Changes to an antibody Fv against a Staphylococcus helix-turn-helix transcriptional regulator

The target is a helix-turn-helix transcriptional regulator from Staphylococcus: MNIKARRKEINVALANRETNLKQVSKEIGMSPTNLYNIVGDKPTLKGALKLAKYLDGQLEDYFEIDIEE

The starting Fv, numbered sequentially along each chain (H: heavy, L: light, target residues unprefixed): VH: EVQLQESGPGLVKPSETLSLTCTVSGDSLSKYLLNWIRQPPGRALEWMGYILSEGYSVYSLSLRSRITISRDTSKNQYSLRLSSVTAADTAMYYCALTRKSRLSTDYWGQGTTVTVSS VL: DIVLTQSPSSLSASVGDRVTITCRASESLNPRRSRLMHWFQQKPGKAPKLLIYLLSRLQSGVPSRFSGSGSGTDFTLTISSLQPEDFATYYCQQSKFQPATFGQGTKLEIK

Predicted complex (target, then binder):
Amino acid sequence: MNIKARRKEINVALANRETNLKQVSKEIGMSPTNLYNIVGDKPTLKGALKLAKYLDGQLEDYFEIDIEE
Amino acid sequence: EVQLQESGPGLVKPSETLSLTCTVSGDSLSKYLLNWIRQPPGRALEWMGYILSEGYSVYSLSLRSRITISRDTSKNQYSLRLSSVTAADTAMYYCALTRKSRLSTDYWGQGTTVTVSS
Amino acid sequence: DIVLTQSPSSLSASVGDRVTITCRASESLNPRRSRLMHWFQQKPGKAPKLLIYLLSRLQSGVPSRFSGSGSGTDFTLTISSLQPEDFATYYCQQSKFQPATFGQGTKLEIK
């Protein structure tokens, strides 16, 4: 299973809320470094679910999920 | 061999809380999402929510104001609580395991019937 | 949310018949989401049983007479030669981490 952030959709949602990832990390109880990894090179399922919930959306609105064959 | 068993009261009064337990054995829980799925009599399956092995829960939008799914790691048990029940909550309730690697729901409990009645 | 509509809602068939059940998605699914289609069999009073996962793969212990296919909006379950034990209700499911969607079911009865 591969998880990849939809950076454009996340950035638009952050802009609409007039916030940034550092501020969001405080609100969802996650270190800034961990949240940067979730949006970047090292997404985890739990982290992705938490960000999507904060953005009032579903996981697949903000993350692409690819199931390996 | 993976085994799941639902348990709890079969009858719940309107406005009260439905409370069920799922006992799981036979494999590592980190491979799975544990779901609660219900089926009203003669109707389709309805997904209610799941819980990760890390304890993080995800709920259907229609139920999220009334539902809690939790885990007791010391007893290998999972709980469903659904508050403020009405007759519409009468159903067969299943716990089931979805493999993360395929998003397929391979293992189901036998189900337990809950009737909401005065 | 995706709505899955199965057709027919019920059908009668004879042992040995070829049966096709259709599941239609309310919007076209890209290839990755099309792969996340699964099929279940449910007999009265029993839990659902996984038959087909990831569009076309047979679950362990499922006979090869069952097959799945489709893409976009249209998905099918086919039973190539119906057996007496195949009389049941069949459900399609589009899975994702939030939330899974089931079709309304197709009841397959003996003629």

All structures here are predicted, and every outcome comes from a computed assessment of the interface, with nothing measured.

Round 1 tries H:K100G/L:R57E/L:P99Q, which scores far below the starting design. L:R57 forms a salt bridge with target E69, while H:K100 only grazes M1, L45 and I67, and L:P99 grazes Q58. The variant cannot be placed reliably on the target. A glutamate facing E69 could be repelled, though the other changes may also disturb their loops.

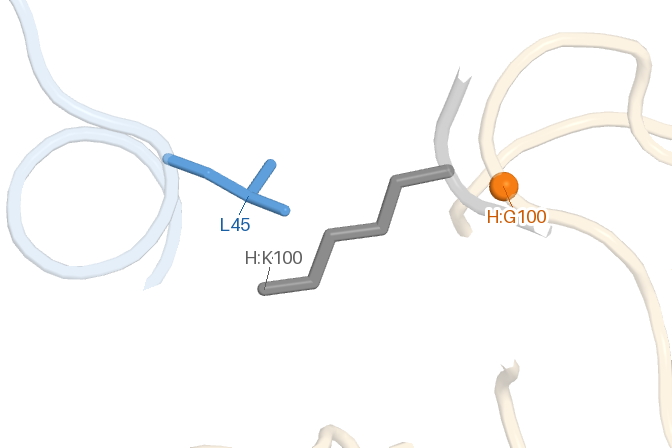
H:K100G near target L45, with the old side chain gray, the new one orange and target residues blue. Dashes in these pictures mark polar contacts in a single prediction; the text counts only contacts that most of the models share.

Round 2, H:L52E/L:K96F, brings a large predicted loss against the starting design, which remains the current lead. H:L52 rests against target K46, and L:K96 against E60. A glutamate might seem to suit K46, but no dependable complex emerges. Possibly this spot needs nonpolar packing along the lysine's stem, or the positive charge beside E60 is missed.

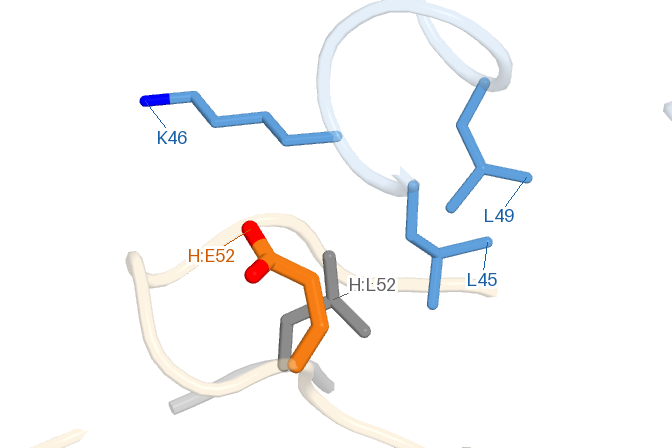
H:L52E with target L45, K46 and L49.

In round 3, L:R35Q/L:R57H ranks far lower than the current lead. Both arginines hold the target's acidic C-terminal tail: L:R35 hydrogen bonds to the I67 backbone and lies against E69, with which L:R57 pairs. The variant's placement is uncertain, but shorter, largely neutral side chains would offer less reach and less attraction.

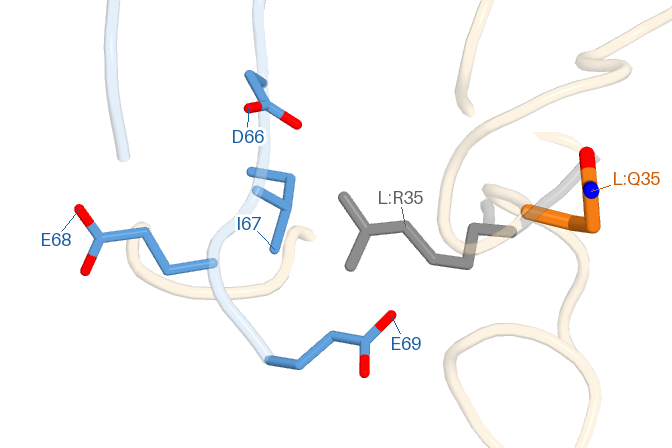
L:R35Q, overlaid on the earlier pose, with target D66, I67, E68 and E69.

Round 4 makes H:K100Y/H:L103M, and predicted affinity decreases sharply. In CDR-H3, H:L103 makes a nonpolar contact with target I67, and H:K100 sits at the fringe of M1, L45 and I67. Both replacements could in principle suit that surface, and without a trustworthy model the contacts do not explain the loss.

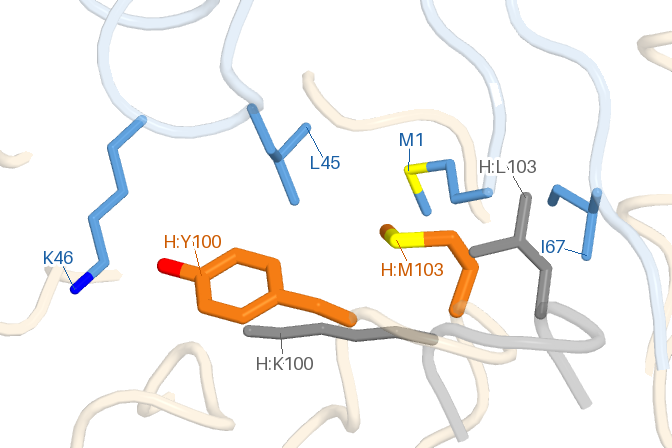
H:K100Y/H:L103M with target M1, L45, K46 and I67.

In round 5, L:R35W/L:F97W is predicted to diminish binding greatly. L:F97 occupies a hydrophobic patch formed by target M1, L45, L59 and I65, and its backbone hydrogen bonds to E60. L:R35 holds the tail at I67 and E69. The variant has no clear binding mode, so either bulky indole, or the lost charge, could be responsible.

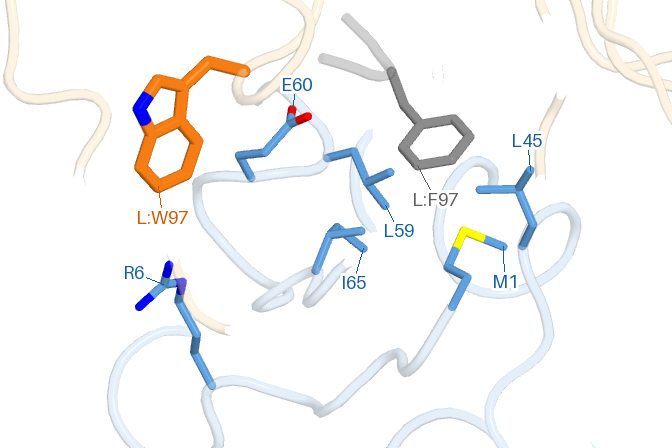
L:F97W, overlaid on the earlier pose, with target M1, R6, L45, L59, E60 and I65.

Round 6 tests H:V58I/L:K96S and scores far below the current lead. H:V58 touches target L49 and L:K96 touches E60, but their replacements cannot be located with confidence. Isoleucine adds just one carbon, whereas serine gives up both length and charge, so L:K96S looks the likelier cause, though it is not tested alone.

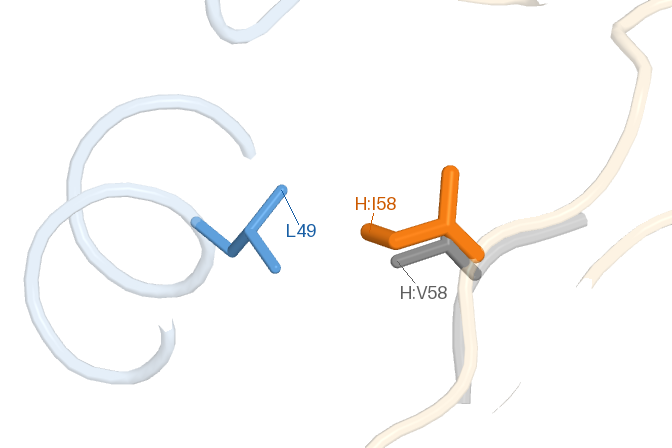
H:V58I, overlaid on the earlier pose, with target L49.

Round 7, L:R32K/L:F97V, gives a predicted gain and becomes the current lead. L:K32 keeps the salt bridges to target E64 and D66 without the arginine's packing against them. L:V97 still meets L59 and I65, but has less hold on M1 and L45 and lacks the backbone bond to E60. Charge pairing and a nonpolar anchor survive, yet these thinner contacts do not account for the gain.

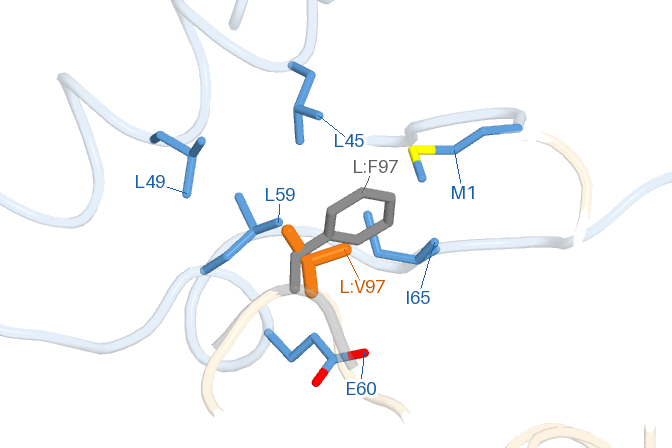
L:F97V with target M1, L45, L49, L59, E60 and I65.

Round 8 applies H:L52W/H:R102L/L:K96H, which ranks far lower than the new lead. H:L52 fits against helical target residues L45 and K46, H:R102 brushes I67, and L:K96 lies on E60. No convincing complex is predicted. Tryptophan may crowd the helix, while the other changes strip positive charge from loops facing an acidic stretch of the target.

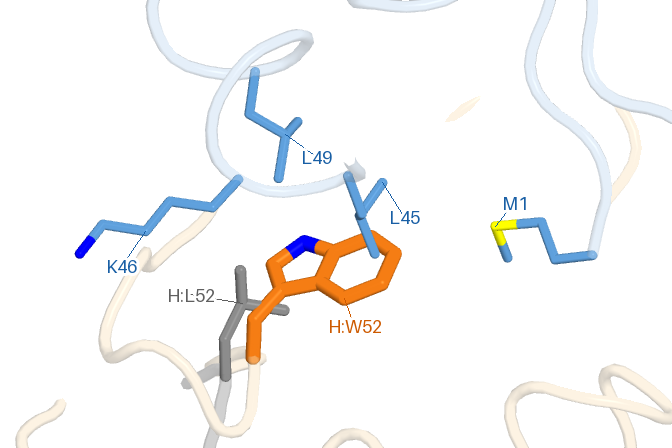
H:L52W, overlaid on the earlier pose, with target M1, L45, K46 and L49.

With H:L103F/L:K32E/L:V97F in round 9, predicted affinity decreases steeply. H:F103 keeps the leucine's contacts with target M1 and I67 and adds I65. L:E32 abandons E64 and D66 for a salt bridge with R6, and L:F97 makes a backbone bond to E60 but no longer covers L59 and I65. L:R57 picks up E69, while L:R35 releases the I67 backbone. The charge reversal plausibly shifts the binder, since phenylalanine at L:97 fits the patch in the starting design.

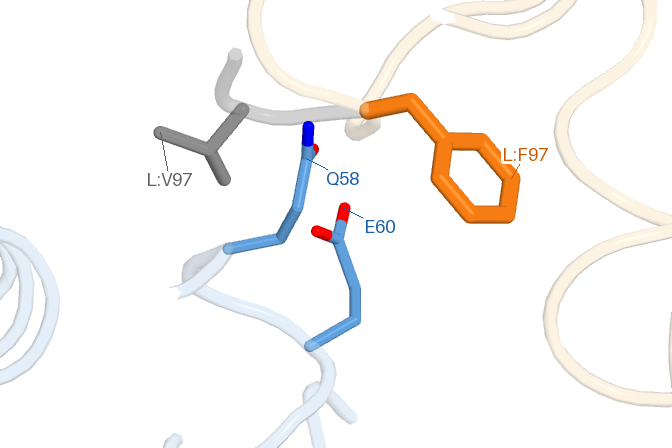
L:V97F, with the old binder overlaid on the new pose, beside target Q58 and E60.

Round 10, L:V97F/L:Q98T, scores below the current lead. Here L:F97 recovers target M1, L45 and the backbone bond to E60 while keeping L59 and I65, and L:R57 regains its E69 salt bridge. Where L:Q98 lay against Q58, however, the shorter L:T98 only skims Q58, L59 and E60. Lost reach there may matter, or valine may simply suit this background better.

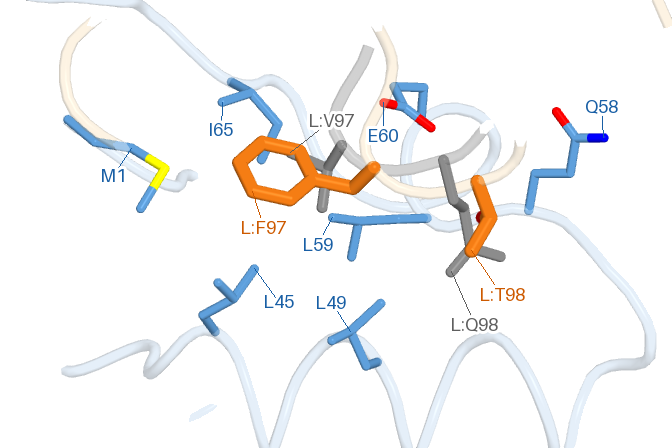
L:V97F/L:Q98T with target M1, L45, L49, Q58, L59, E60 and I65.

Round 11 introduces H:Y50G/H:Y56E, for a large predicted loss. H:Y56 spreads across target K46, L49 and K50, whereas H:Y50 hardly reaches L49. The variant finds no well-defined position. Despite the nearby lysines, glutamate may be a poor substitute for a broad ring, and glycine could leave CDR-H2 less supported.

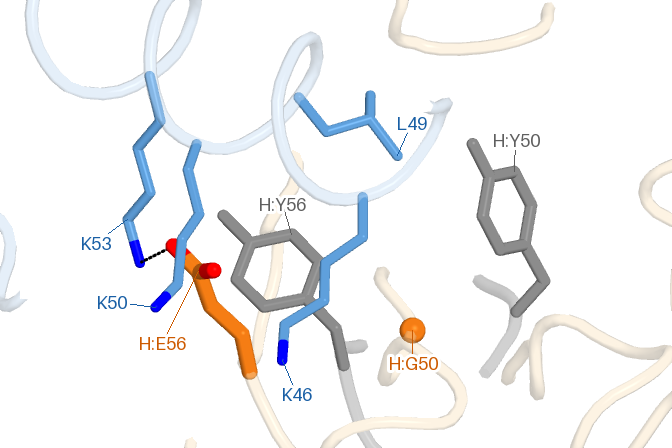
H:Y50G/H:Y56E with target K46, L49, K50 and K53.

In round 12, L:Q98E/L:P99T is predicted to boost binding, and both changes are carried forward. L:E98 trades the glutamine's contact with target Q58 for L49 and L59, and hydrogen bonds to the L59 backbone. L:T99 has no lasting contact, so any effect of removing proline probably comes through loop shape. Elsewhere, H:S101 gains a backbone pairing with E68 and L:V97 reaches L45, while L:R35 loses its I67 bond and L:K96 leaves E60. Neither change can be credited alone.

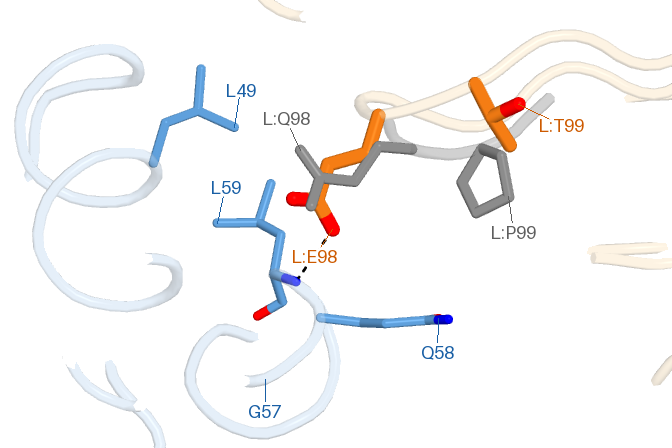
L:Q98E/L:P99T with target L49, G57, Q58 and L59.

Round 13, H:Y56F/H:S101R, ranks lower than the current lead. H:F56 preserves the ring's contacts with target K46, L49 and K50. H:S101 pairs backbone to backbone with E68 and E69 and makes a further hydrogen bond to E69, but H:R101 merely brushes M1, I67 and E68, despite its complementary charge. H:E54 gains a backbone bond to K46, while L:L36 and L:L54 lose I67 and L:V97 loses L45. The loosened tail points to H:S101R as the likelier cause.

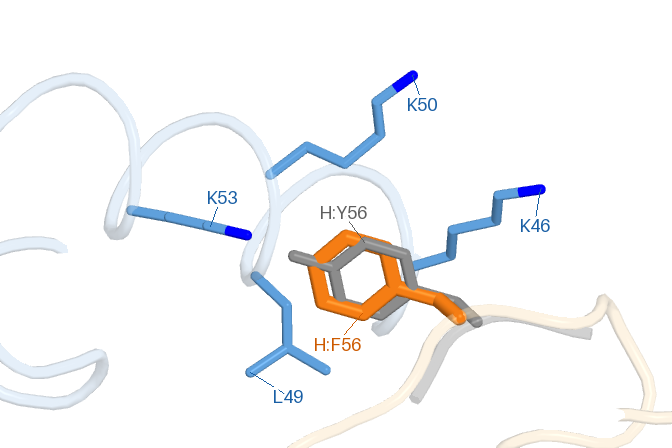
H:Y56F with target K46, L49, K50 and K53.

Round 14 makes H:L52F/H:Y56P and scores far below the current lead. H:F52 retains target L45 but loses K46, and H:P56 keeps only L49 of the tyrosine's partners. Across the interface, H:S101 loses its E68 backbone pairing and L:L54 leaves I67. CDR-H2 now covers less of the helix, perhaps partly because proline alters its backbone.

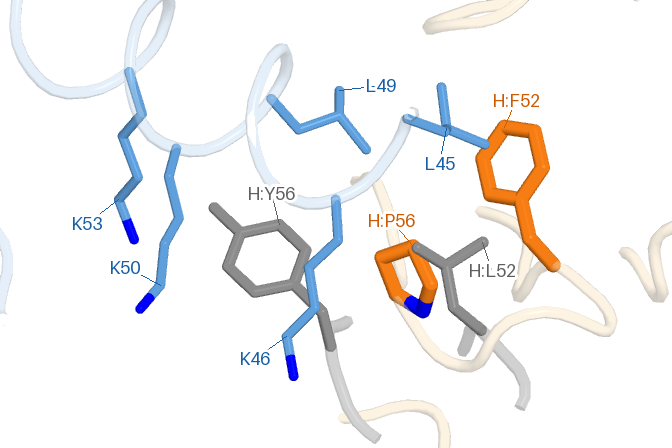
H:L52F/H:Y56P with target L45, K46, L49, K50 and K53.

In round 15, H:Y56T/H:S101F is predicted to diminish binding severely. It replaces both the ring spanning target K46, L49 and K50 and the serine bonded to E68 and E69, leaving no reliable arrangement to inspect. Threonine is probably too short to cover the helix, and phenylalanine may keep the tail from approaching CDR-H3.

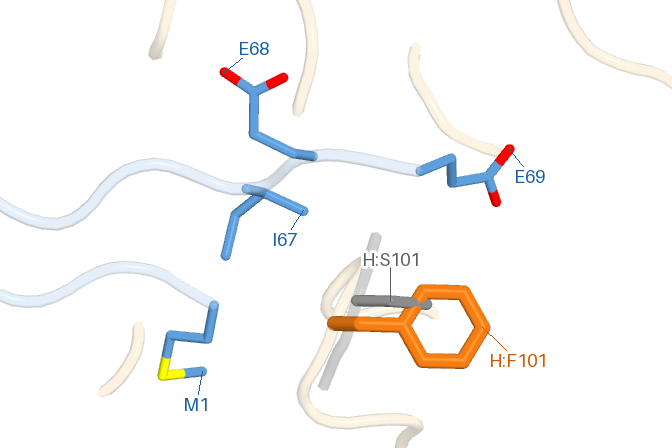
H:S101F with target M1, I67, E68 and E69.

Round 16 tries H:S101Y/L:L36Y, a large predicted loss. H:Y101 gives up the serine's hydrogen bonds and makes only glancing contact with target I67 and E68, while L:Y36 meets I67 as the leucine did. L:K32 exchanges its E64 salt bridge for a bond to the I65 backbone, H:L52 loses L45, and L:L54 loses I67. As in rounds 13 and 15, bulk at H:101 is suspect, though never isolated.

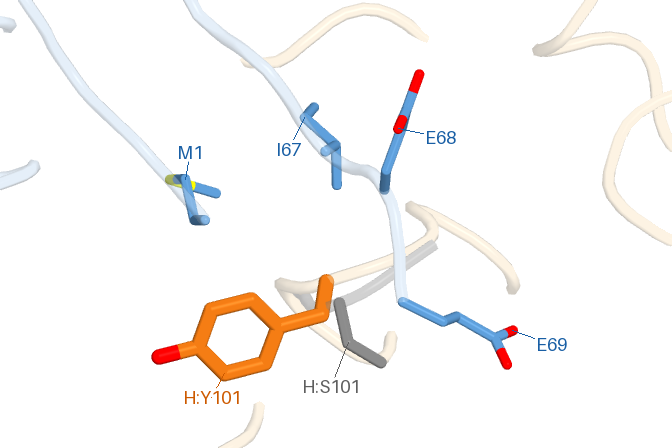
H:S101Y with target M1, I67, E68 and E69.

With L:K32R/L:V97W/L:T99S in round 17, predicted affinity increases, making this the current lead. L:W97 keeps the valine's contacts with target M1, L45, L59 and I65, and adds packing and a hydrogen bond at E60. L:R32 leaves E64 and D66 to form a salt bridge with E60, touch I67 and bond to the I65 backbone. L:S99, like the threonine, has no steady partner. H:K100 gains L45, and H:S101 and H:R102 engage E68 further, although H:V58 loses L49 and L:E98 no longer packs against L59. Since tryptophan fits here, the round 5 loss may reflect L:R35W or the earlier CDR-L3 sequence.

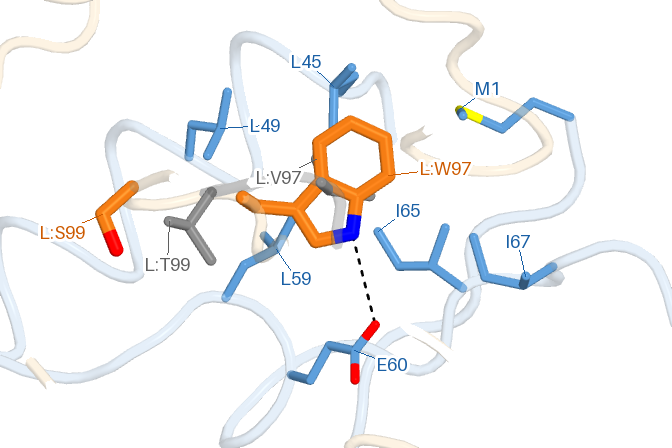
L:V97W/L:T99S with target M1, L45, L49, L59, E60, I65 and I67.

Round 18, H:L52W/L:L36Y, ranks far lower than the current lead. H:L52 sits against target L45 and K46, while L:L36 now scarcely reaches I67. As in round 8, the variant carrying H:W52 cannot be modelled confidently on the target, suggesting limited room beside the helix. L:L36Y also appears in an earlier loss, so it may contribute.

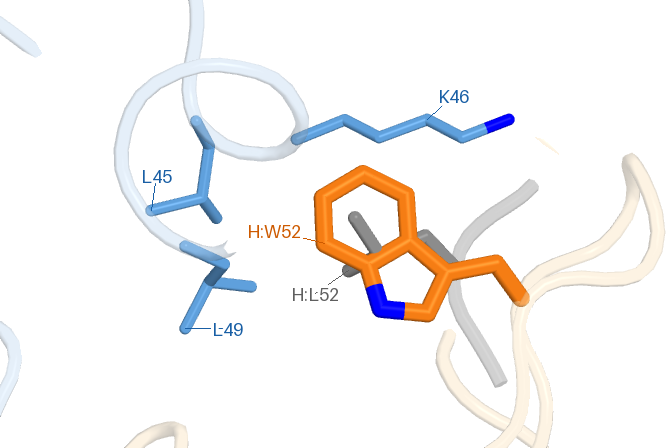
H:L52W with target L45, K46 and L49.

The best design overall comes from round 17. It differs from the start by L:F97W/L:Q98E/L:P99S, ranks far higher, and has a confidently predicted interface: VH: EVQLQESGPGLVKPSETLSLTCTVSGDSLSKYLLNWIRQPPGRALEWMGYILSEGYSVYSLSLRSRITISRDTSKNQYSLRLSSVTAADTAMYYCALTRKSRLSTDYWGQGTTVTVSS VL: DIVLTQSPSSLSASVGDRVTITCRASESLNPRRSRLMHWFQQKPGKAPKLLIYLLSRLQSGVPSRFSGSGSGTDFTLTISSLQPEDFATYYCQQSKWESATFGQGTKLEIK

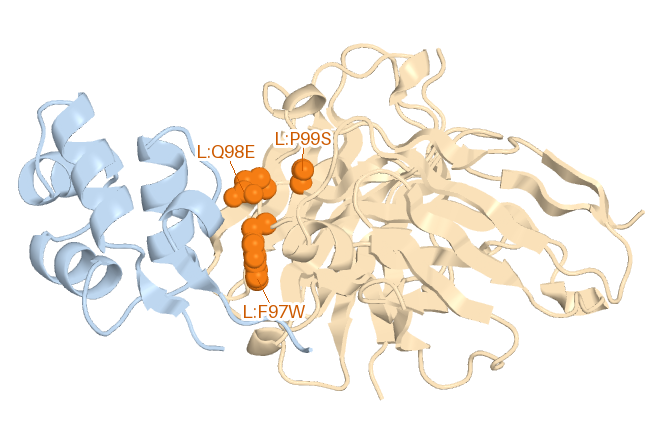
The final complex, with the target pale blue, the binder pale orange and side chains that differ from the start as orange spheres.

The predictions favor a hydrophobic residue at L:97 on the target's M1, L45, L59 and I65 patch. Valine serves, and the best design uses tryptophan, which also engages E60. Beside it they favor glutamate at L:98, reaching the L59 backbone, together with a small polar residue at L:99. On the helix spanning L45 to K50, they favor leucine at H:52 and an aromatic ring at H:56.

Along the acidic stretch from E60 to E69, the favored pattern is positive side chains at L:32, L:35, L:57 and H:102, leucines at H:103 and L:54 against I67, and a small serine at H:101 that lets the backbones pair. Changes to avoid, on these predictions, are removing or reversing those charges, replacing L:K96, adding bulk at H:52 or H:101, placing an acid at H:52, and losing the ring at H:56. Because every round combines changes, each of these preferences remains an inference.